# Designing a minibinder against tRNA-specific adenosine deaminase

The target is tRNA-specific adenosine deaminase from Pseudomonadota.

Target sequence: MTEMHAGARDARYMQLALEQAQHAWDLGEVPVGAVVVKDDEVIAVGYNQPIGRHDPTAHAEVMALRAAAEKLGNYRLPGCELYVTLEPCVMCSGAMLHARLARVVYGAGDPKTGACGSVLNLFEQPALNHQTAIVGGVLADECGAFLKRFFAERRRAQAEARKLASPAT

Starting binder sequence: DERDERNFRRAYAEILQRFDESDGDPKDVADDLLVENNSLYMNGYISERVMDRIWDAILDLLQ

Modelled complex:
């Protein structure tokens, strides 16, 4: 039997969320990943895919919530925890509050659109939050670096294309 | 449109400030800004046209 400290447990599940982010990366999607945990087991996973699904709501969190709800046969997910590699936006935070999650854990902060403490905090709104705990910063550097590498590769590809189009400038 | 122009001017001013204030690698600053710009676009805060202009502006500043 494997015993884990709370910090190590969270880091392990966030690592699995990063593996889901890799699937998004392989499809050319912005690489955000999520897992849903119940009773110390991953019961559902999700990765960002709004482009491929033509669905503006197909964020990693929403995909994972849908899969967990289908598995449990319930749109409410009491006792479930969701791990996501990037701080949730307003849309996903609302979805997670509707799901009645026990806990939400995120990796890197999102200073432009994050709704879990960066731009605003939906989990501190008494009318909206029933008892969902929110924790950030788990593997934050790794989660942030993974996302940055995706955009760094796109930047390099575009710089090379510009150089081929105008090599003298 | 006028909303797009305001959004671009605001973003461009921030981009210039971030490059000017940074002591780090300009490419690392650019990649942070690209992540942030994408987040604004994907969450509906800026149009695709503004997102593209900001992206191009960031690349131009690295030349």
């Amino acid at each position: 039997m494997t015993e884990m400290h709370a910090g190590a447990r969270d880091a392990r599940y966030m690592q699995l969320a990063l593996e889901q982010a890799q699937h998004a990366w392989d499809l050319g999607e912005v690489p955000v990943g999520a897992v849903v945990v119940k009773d110390d087991e991953v019961i559902a996973v999700g990765y960002n895919q709004p482009i491929g699904r033509h669905d503006p709501t197909a964020h990693a969190e929403v995909m994972a919530l849908r899969a967990a709800a289908e598995k449990l046969g319930n749109y409410r997910l009491p006792g479930c925890e969701l791990y996501v590699t990037l701080e949730p936006c307003v849309m996903c935070s609302g979805a997670m509050l509707h799901a009645r999650l026990a806990r939400v854990v995120y990796g890197a902060g999102d200073p432009k659109t994050g709704a879990c403490g960066s731009v605003l905090n939906l989990f501190e709104q008494p009318a909206l939050n029933h008892q969902t705990a929110i924790v950030g910063g788990v593997l934050a550097d790794e989660c942030g670096a993974f996302l940055k590498r995706f955009f760094a590769e796109r930047r390099r590809a575009q710089a090379e294309a510009r150089k081929l189009a105008s090599p003298a400038t | 449109d006028e909303r797009d122009e305001r959004n671009f001017r605001r973003a461009y001013a921030e981009i210039l400030q971030r490059f000017d204030e940074s002591d780090g690698d300009p490419k690392d600053v650019a990649d942070d800004l690209l992540v942030e710009n994408n987040s604004l676009y994907m969450n509906g805060y800026i149009s695709e046209r503004v997102m593209d202009r900001i992206w191009d502006a960031i690349l131009d500043l690295l030349q």

All structures and outcomes described here are computed predictions, not laboratory measurements.

## Step 1

What do D28->Q, S39->H and D60->E do together to the starting binder?

They are predicted to impair binding severely, leaving no reliable pose. Originally, D28 and D60 form salt bridges with the target's K148 and R162, and S39 hydrogen-bonds to its D110 and T113. Lost charge or a crowding histidine could be responsible, but the substitutions cannot be judged separately.

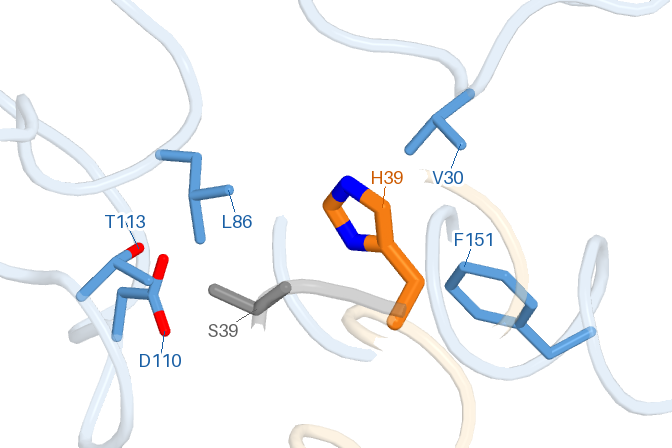
S39->H near target V30, L86, D110, T113 and F151, with the old side chain gray, the new one orange and target residues blue. Dashes in these pictures mark polar contacts in a single prediction; some don't hold up in repeat predictions, and the text doesn't count them.

## Step 2

How does the binder respond to L34->Q in helix 2?

Predicted affinity falls sharply, and the binder cannot be placed with confidence. L34 lies against the target's F151 and R155. A polar amide is probably a poor partner for an aromatic ring and the hydrocarbon stretch of an arginine.

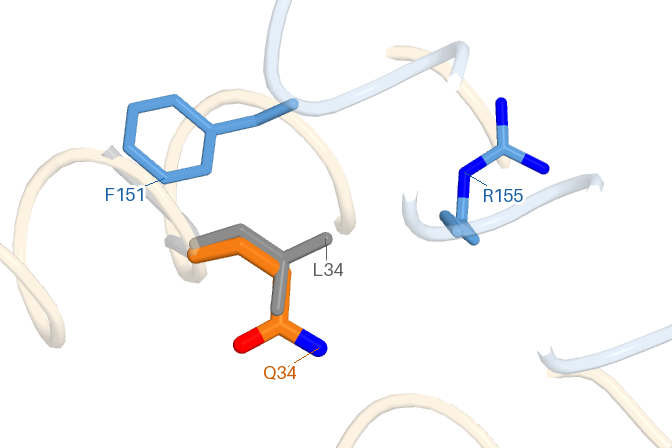
L34->Q laid onto the earlier pose, beside target F151 and R155.

## Step 3

What about L34->A?

This variant is predicted to bind more weakly. Alanine still touches the target's F151 but no longer reaches R155, suggesting that size matters alongside hydrophobicity. Binder M42 gains contact with target V30, without making up the loss. The starting sequence remains the working design.

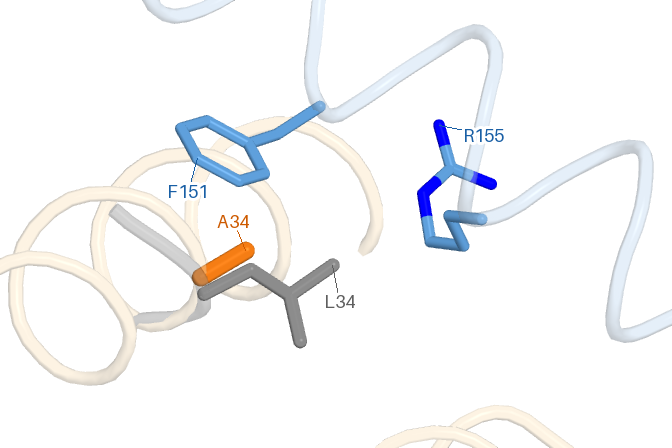
L34->A beside target F151 and R155.

## Step 4

What follows from D56->Y in helix 3?

Predicted affinity drops steeply, with no dependable pose. D56 only grazes the target's R162, so its contacts do not explain a loss this large.

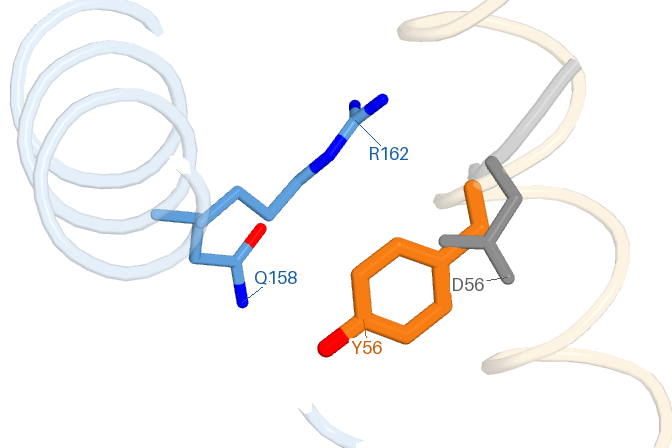
D56->Y near target Q158 and R162.

## Step 5

How does the combination D31->S, L40->M and Y45->Q fare?

It is predicted to impair binding greatly and yields no convincing complex. Binder D31 rests on target A152 and pairs with R155, while L40 and Y45 cover the target's K112 and T113, respectively. Serine cannot supply the salt bridge, though either other substitution may contribute.

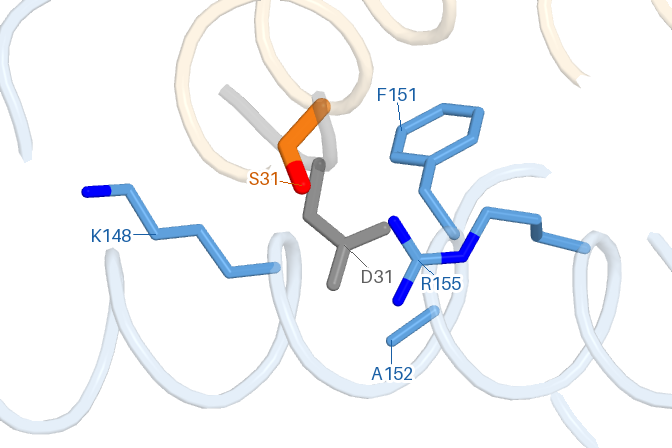
D31->S among target K148, F151, A152 and R155.

## Step 6

What happens with K27->E in helix 2?

Predicted affinity rises. K27 lies against the target's R155, putting two positive side chains together. Glutamate keeps that contact and adds a salt bridge, so charge complementarity is the likely benefit. Binder D31 also gains contact with target K148. This becomes the working design.

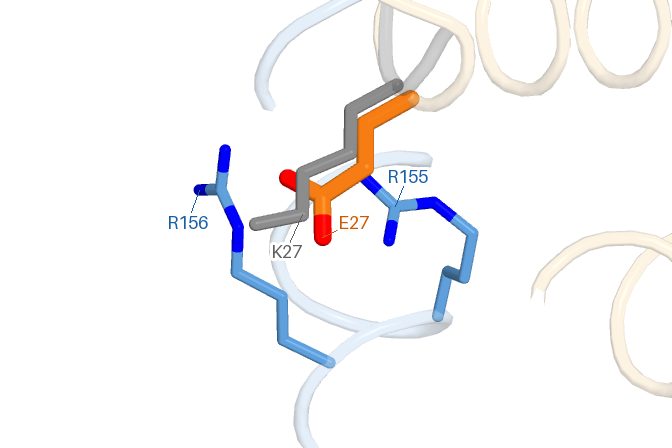
K27->E beside target R155 and R156.

## Step 7

With E27 in place, what does L34->A do?

It is predicted to bind far more weakly than the working design. Again alanine keeps the target's F151 and loses R155. The neighboring salt bridge apparently cannot replace leucine's packing.

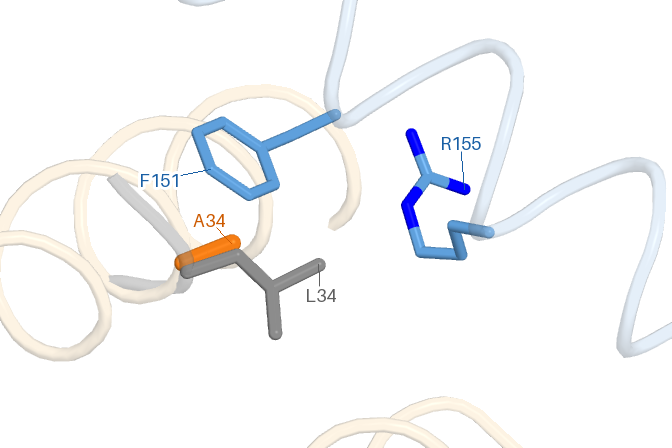
L34->A in the E27 background, with target F151 and R155.

## Step 8

How does E48->D in helix 3 affect the binder?

It is predicted to improve binding and joins the working design. Neither glutamate nor the shorter aspartate touches the target consistently, so contacts offer no explanation.

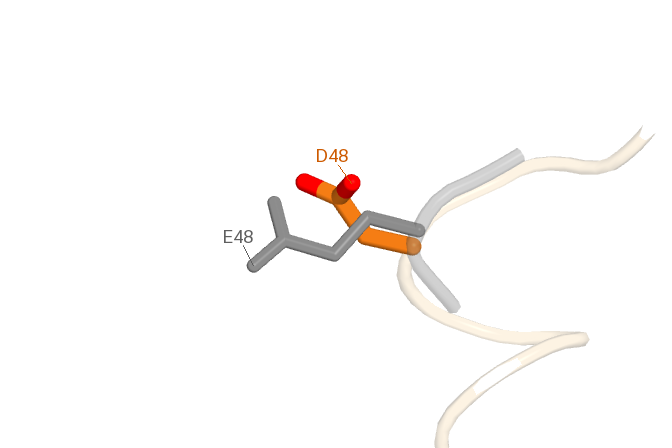
E48->D, with no target residue near enough to be drawn.

## Step 9

What comes of D31->A in helix 2?

Predicted affinity falls a long way. Alanine touches the target's K148 but gives up A152 and the salt bridge to R155. Binder E27 finds an additional partner in target R156, yet this does not appear to compensate.

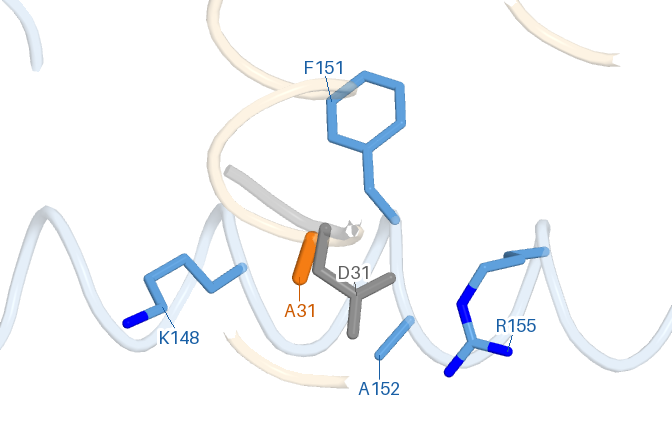
D31->A among target K148, F151, A152 and R155.

## Step 10

How does the working design respond to E27->W?

It is predicted to bind much more weakly, and its placement becomes uncertain. Tryptophan cannot form glutamate's salt bridge with the target's R155. Compared with both lysine and tryptophan, an acid seems the better match.

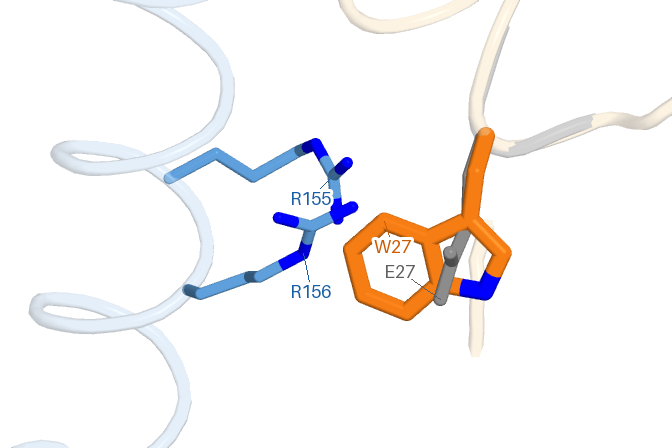
E27->W laid onto the earlier pose, near target R155 and R156.

## Step 11

What do R9->E, N37->F and N38->H do together?

Predicted affinity rises, and all three enter the working design. Position 9 makes no lasting target contact before or after. F37 leans on the target's K112, where asparagine had no steady partner, and H38 retains the contact with target F151. K112 also gains a salt bridge from binder E36, although the like-charged binder R18 now lies close. Better coverage of this lysine may help, but no single substitution can be credited.

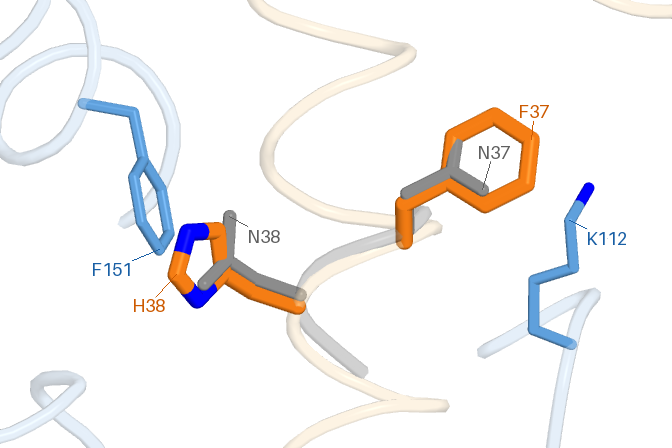
N37->F and N38->H with target K112 and F151.

## Step 12

What is the effect of D31->V?

It is predicted to impair binding heavily. Valine preserves contact with the target's K148 and A152 but cannot pair with R155. Target K148 also loses its salt bridge with binder D28 and its packing with D32. Together with the alanine result, this suggests that position 31 needs its charge.

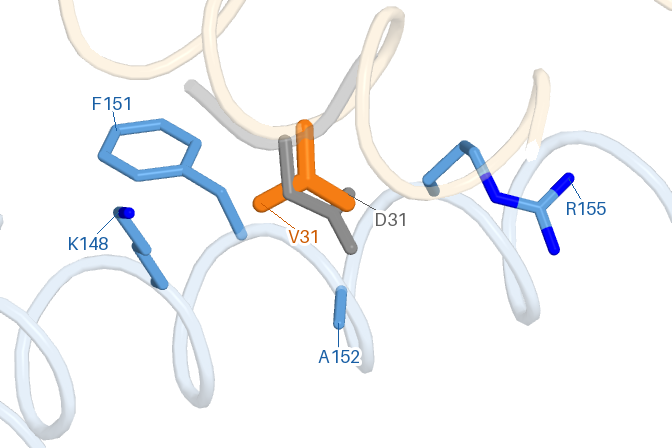
D31->V among target K148, F151, A152 and R155.

## Step 13

What happens with M42->S in helix 2?

Predicted affinity is about the same. Methionine touches the target's V30 and H59, whereas serine holds no regular contact, so that packing seems to contribute little. The working design keeps M42.

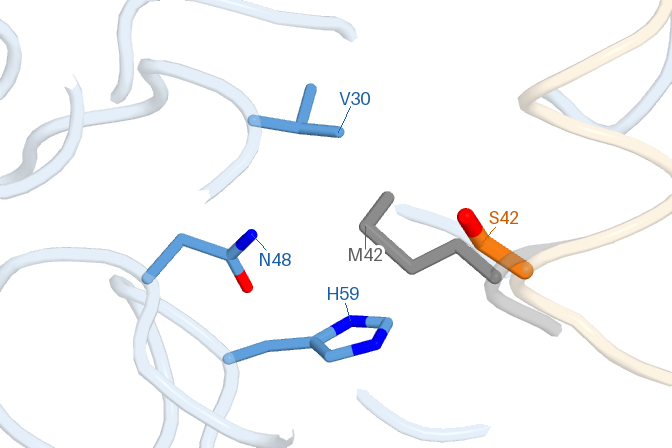
M42->S near target V30, N48 and H59.

## Step 14

How does Y45->W, in the loop after helix 2, fare?

Predicted binding is essentially unchanged. Tyrosine rests on the target's T113 and tryptophan merely brushes it, suggesting some freedom here, at least between aromatic residues. Y45 stays.

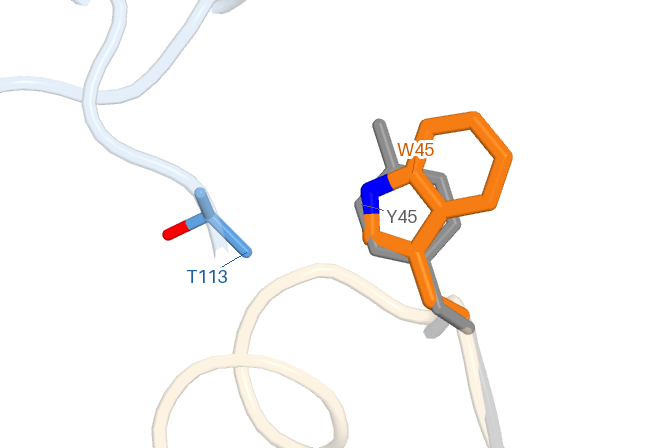
Y45->W beside target T113.

## Step 15

What follows from combining E14->Y, H38->I and Y45->T?

Predicted affinity drops sharply, and no trustworthy pose emerges. The substitutions remove E14's salt bridge with target K112 and replace the rings that meet target F151 and T113 with branched side chains. Which change matters most is unresolved.

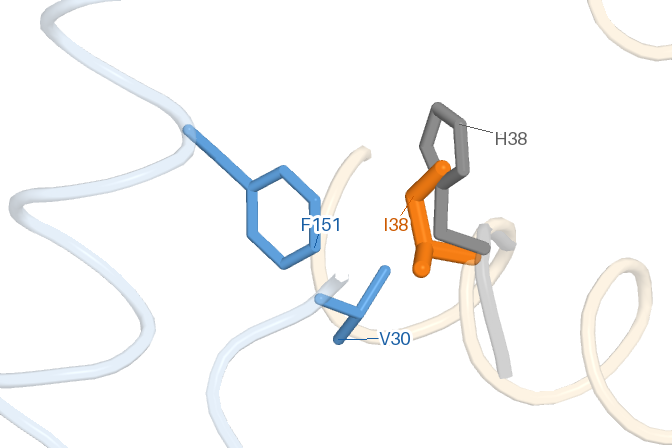
H38->I near target V30 and F151.

## Step 16

What does V35->T do in helix 2?

The variant is predicted to bind far more weakly, without a well-defined pose. V35 nestles among the target's L147, K148 and F151. Threonine has nearly the same shape but trades a methyl for a hydroxyl, which is probably costly to bury in this largely nonpolar patch.

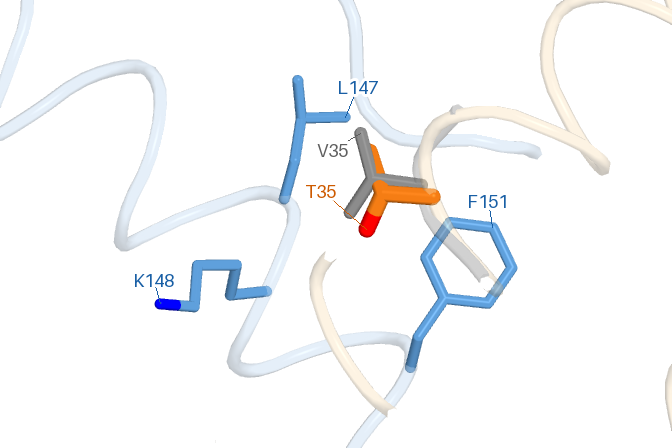
V35->T laid onto the earlier pose, among target L147, K148 and F151.

## Step 17

How do L34->Y, S39->A and Y45->G act together?

They are predicted to impair binding severely. Y34 still covers the target's F151 and R155, but A39 cannot make serine's hydrogen bonds to target D110 and T113, and G45 lets go of T113. Binder N43 also loses its hydrogen bond to T113 and its contact with target C89. Despite new helix 3 contacts with target Q158 and R162, the weakened grip around T113 is a plausible, though unisolated, cause.

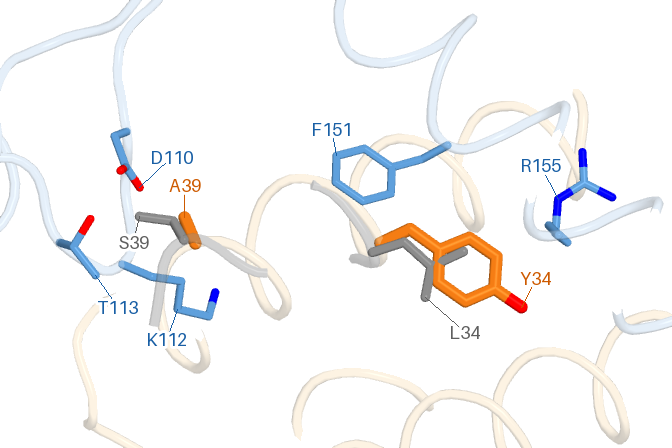
L34->Y and S39->A with target D110, K112, T113, F151 and R155.

## Step 18

What comes of D31->Y, V35->A and D60->P?

Predicted affinity falls steeply, leaving no credible pose. The acids that pair with the target's R155 and R162 are gone, and the side chain facing its L147 and F151 shrinks. Proline may also disturb the end of helix 3. Any of these could contribute.

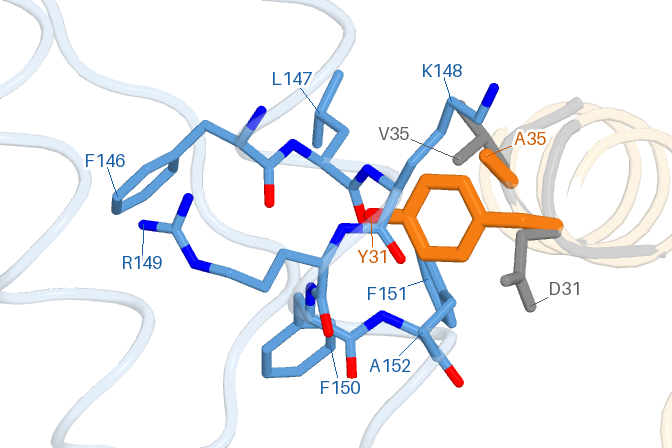
D31->Y and V35->A laid onto the earlier pose, beside target residues F146 through A152.

## Step 19

What happens with L40->S, D60->K and L62->M?

The binder is predicted to bind much more weakly. S40 only skims the target's K112, which leucine covers. K60 loses the salt bridge with target R162 and finds no stable partner, while M62 preserves leucine's contact with target R155. The contacts point toward the first two substitutions, though neither is tested alone.

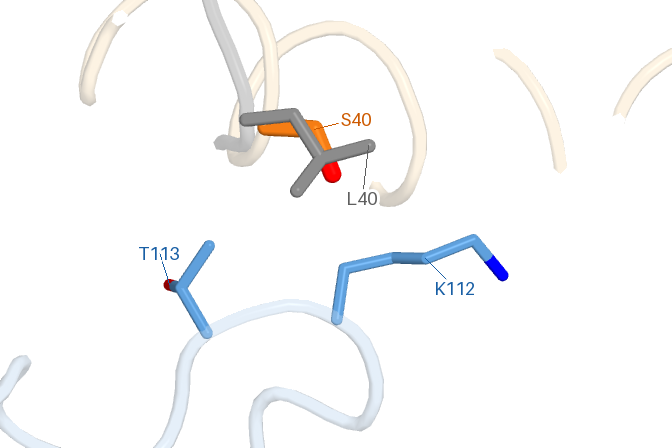
L40->S near target K112 and T113.

## The resulting design

The best design is the working design from step 11, carrying R9->E, K27->E, N37->F, N38->H and E48->D. It is predicted to bind far more tightly than the starting binder, with a confidently modelled interface.

Final binder sequence: DERDERNFERAYAEILQRFDESDGDPEDVADDLLVEFHSLYMNGYISDRVMDRIWDAILDLLQ

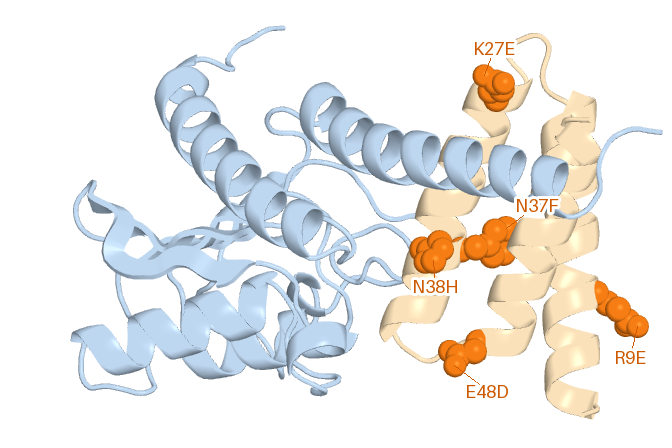
The whole final complex, with the target pale blue, the binder pale orange and side chains that differ from the start as orange spheres.

## What this target wants

The predictions favor acids facing the target's positively charged helix. The clearest evidence is for binder E27 and D31, both paired with target R155. Binder D28 and D32 pair with target K148, and D60 with R162, though none is tested alone.

Beside those charges, the predictions favor close-fitting hydrophobic side chains at binder L34 and V35, against target F151 and its neighbors. Binder W55 and L59 extend this packing but are never varied.

At the target's D110–T113 loop, the favored design offers hydrogen bonds from S39 and N43 and surrounds K112 with two acids, E14 and E36, and two nonpolar residues, F37 and L40. The support here comes from contacts and combined substitutions. Binder positions 42 and 45 tolerate serine and tryptophan, respectively, while D48 is favored for reasons the contacts do not reveal.

The predictions argue against removing the negative charge at binder position 27 or 31, putting polar groups at 34 or 35, shrinking L34, or placing tyrosine at 56.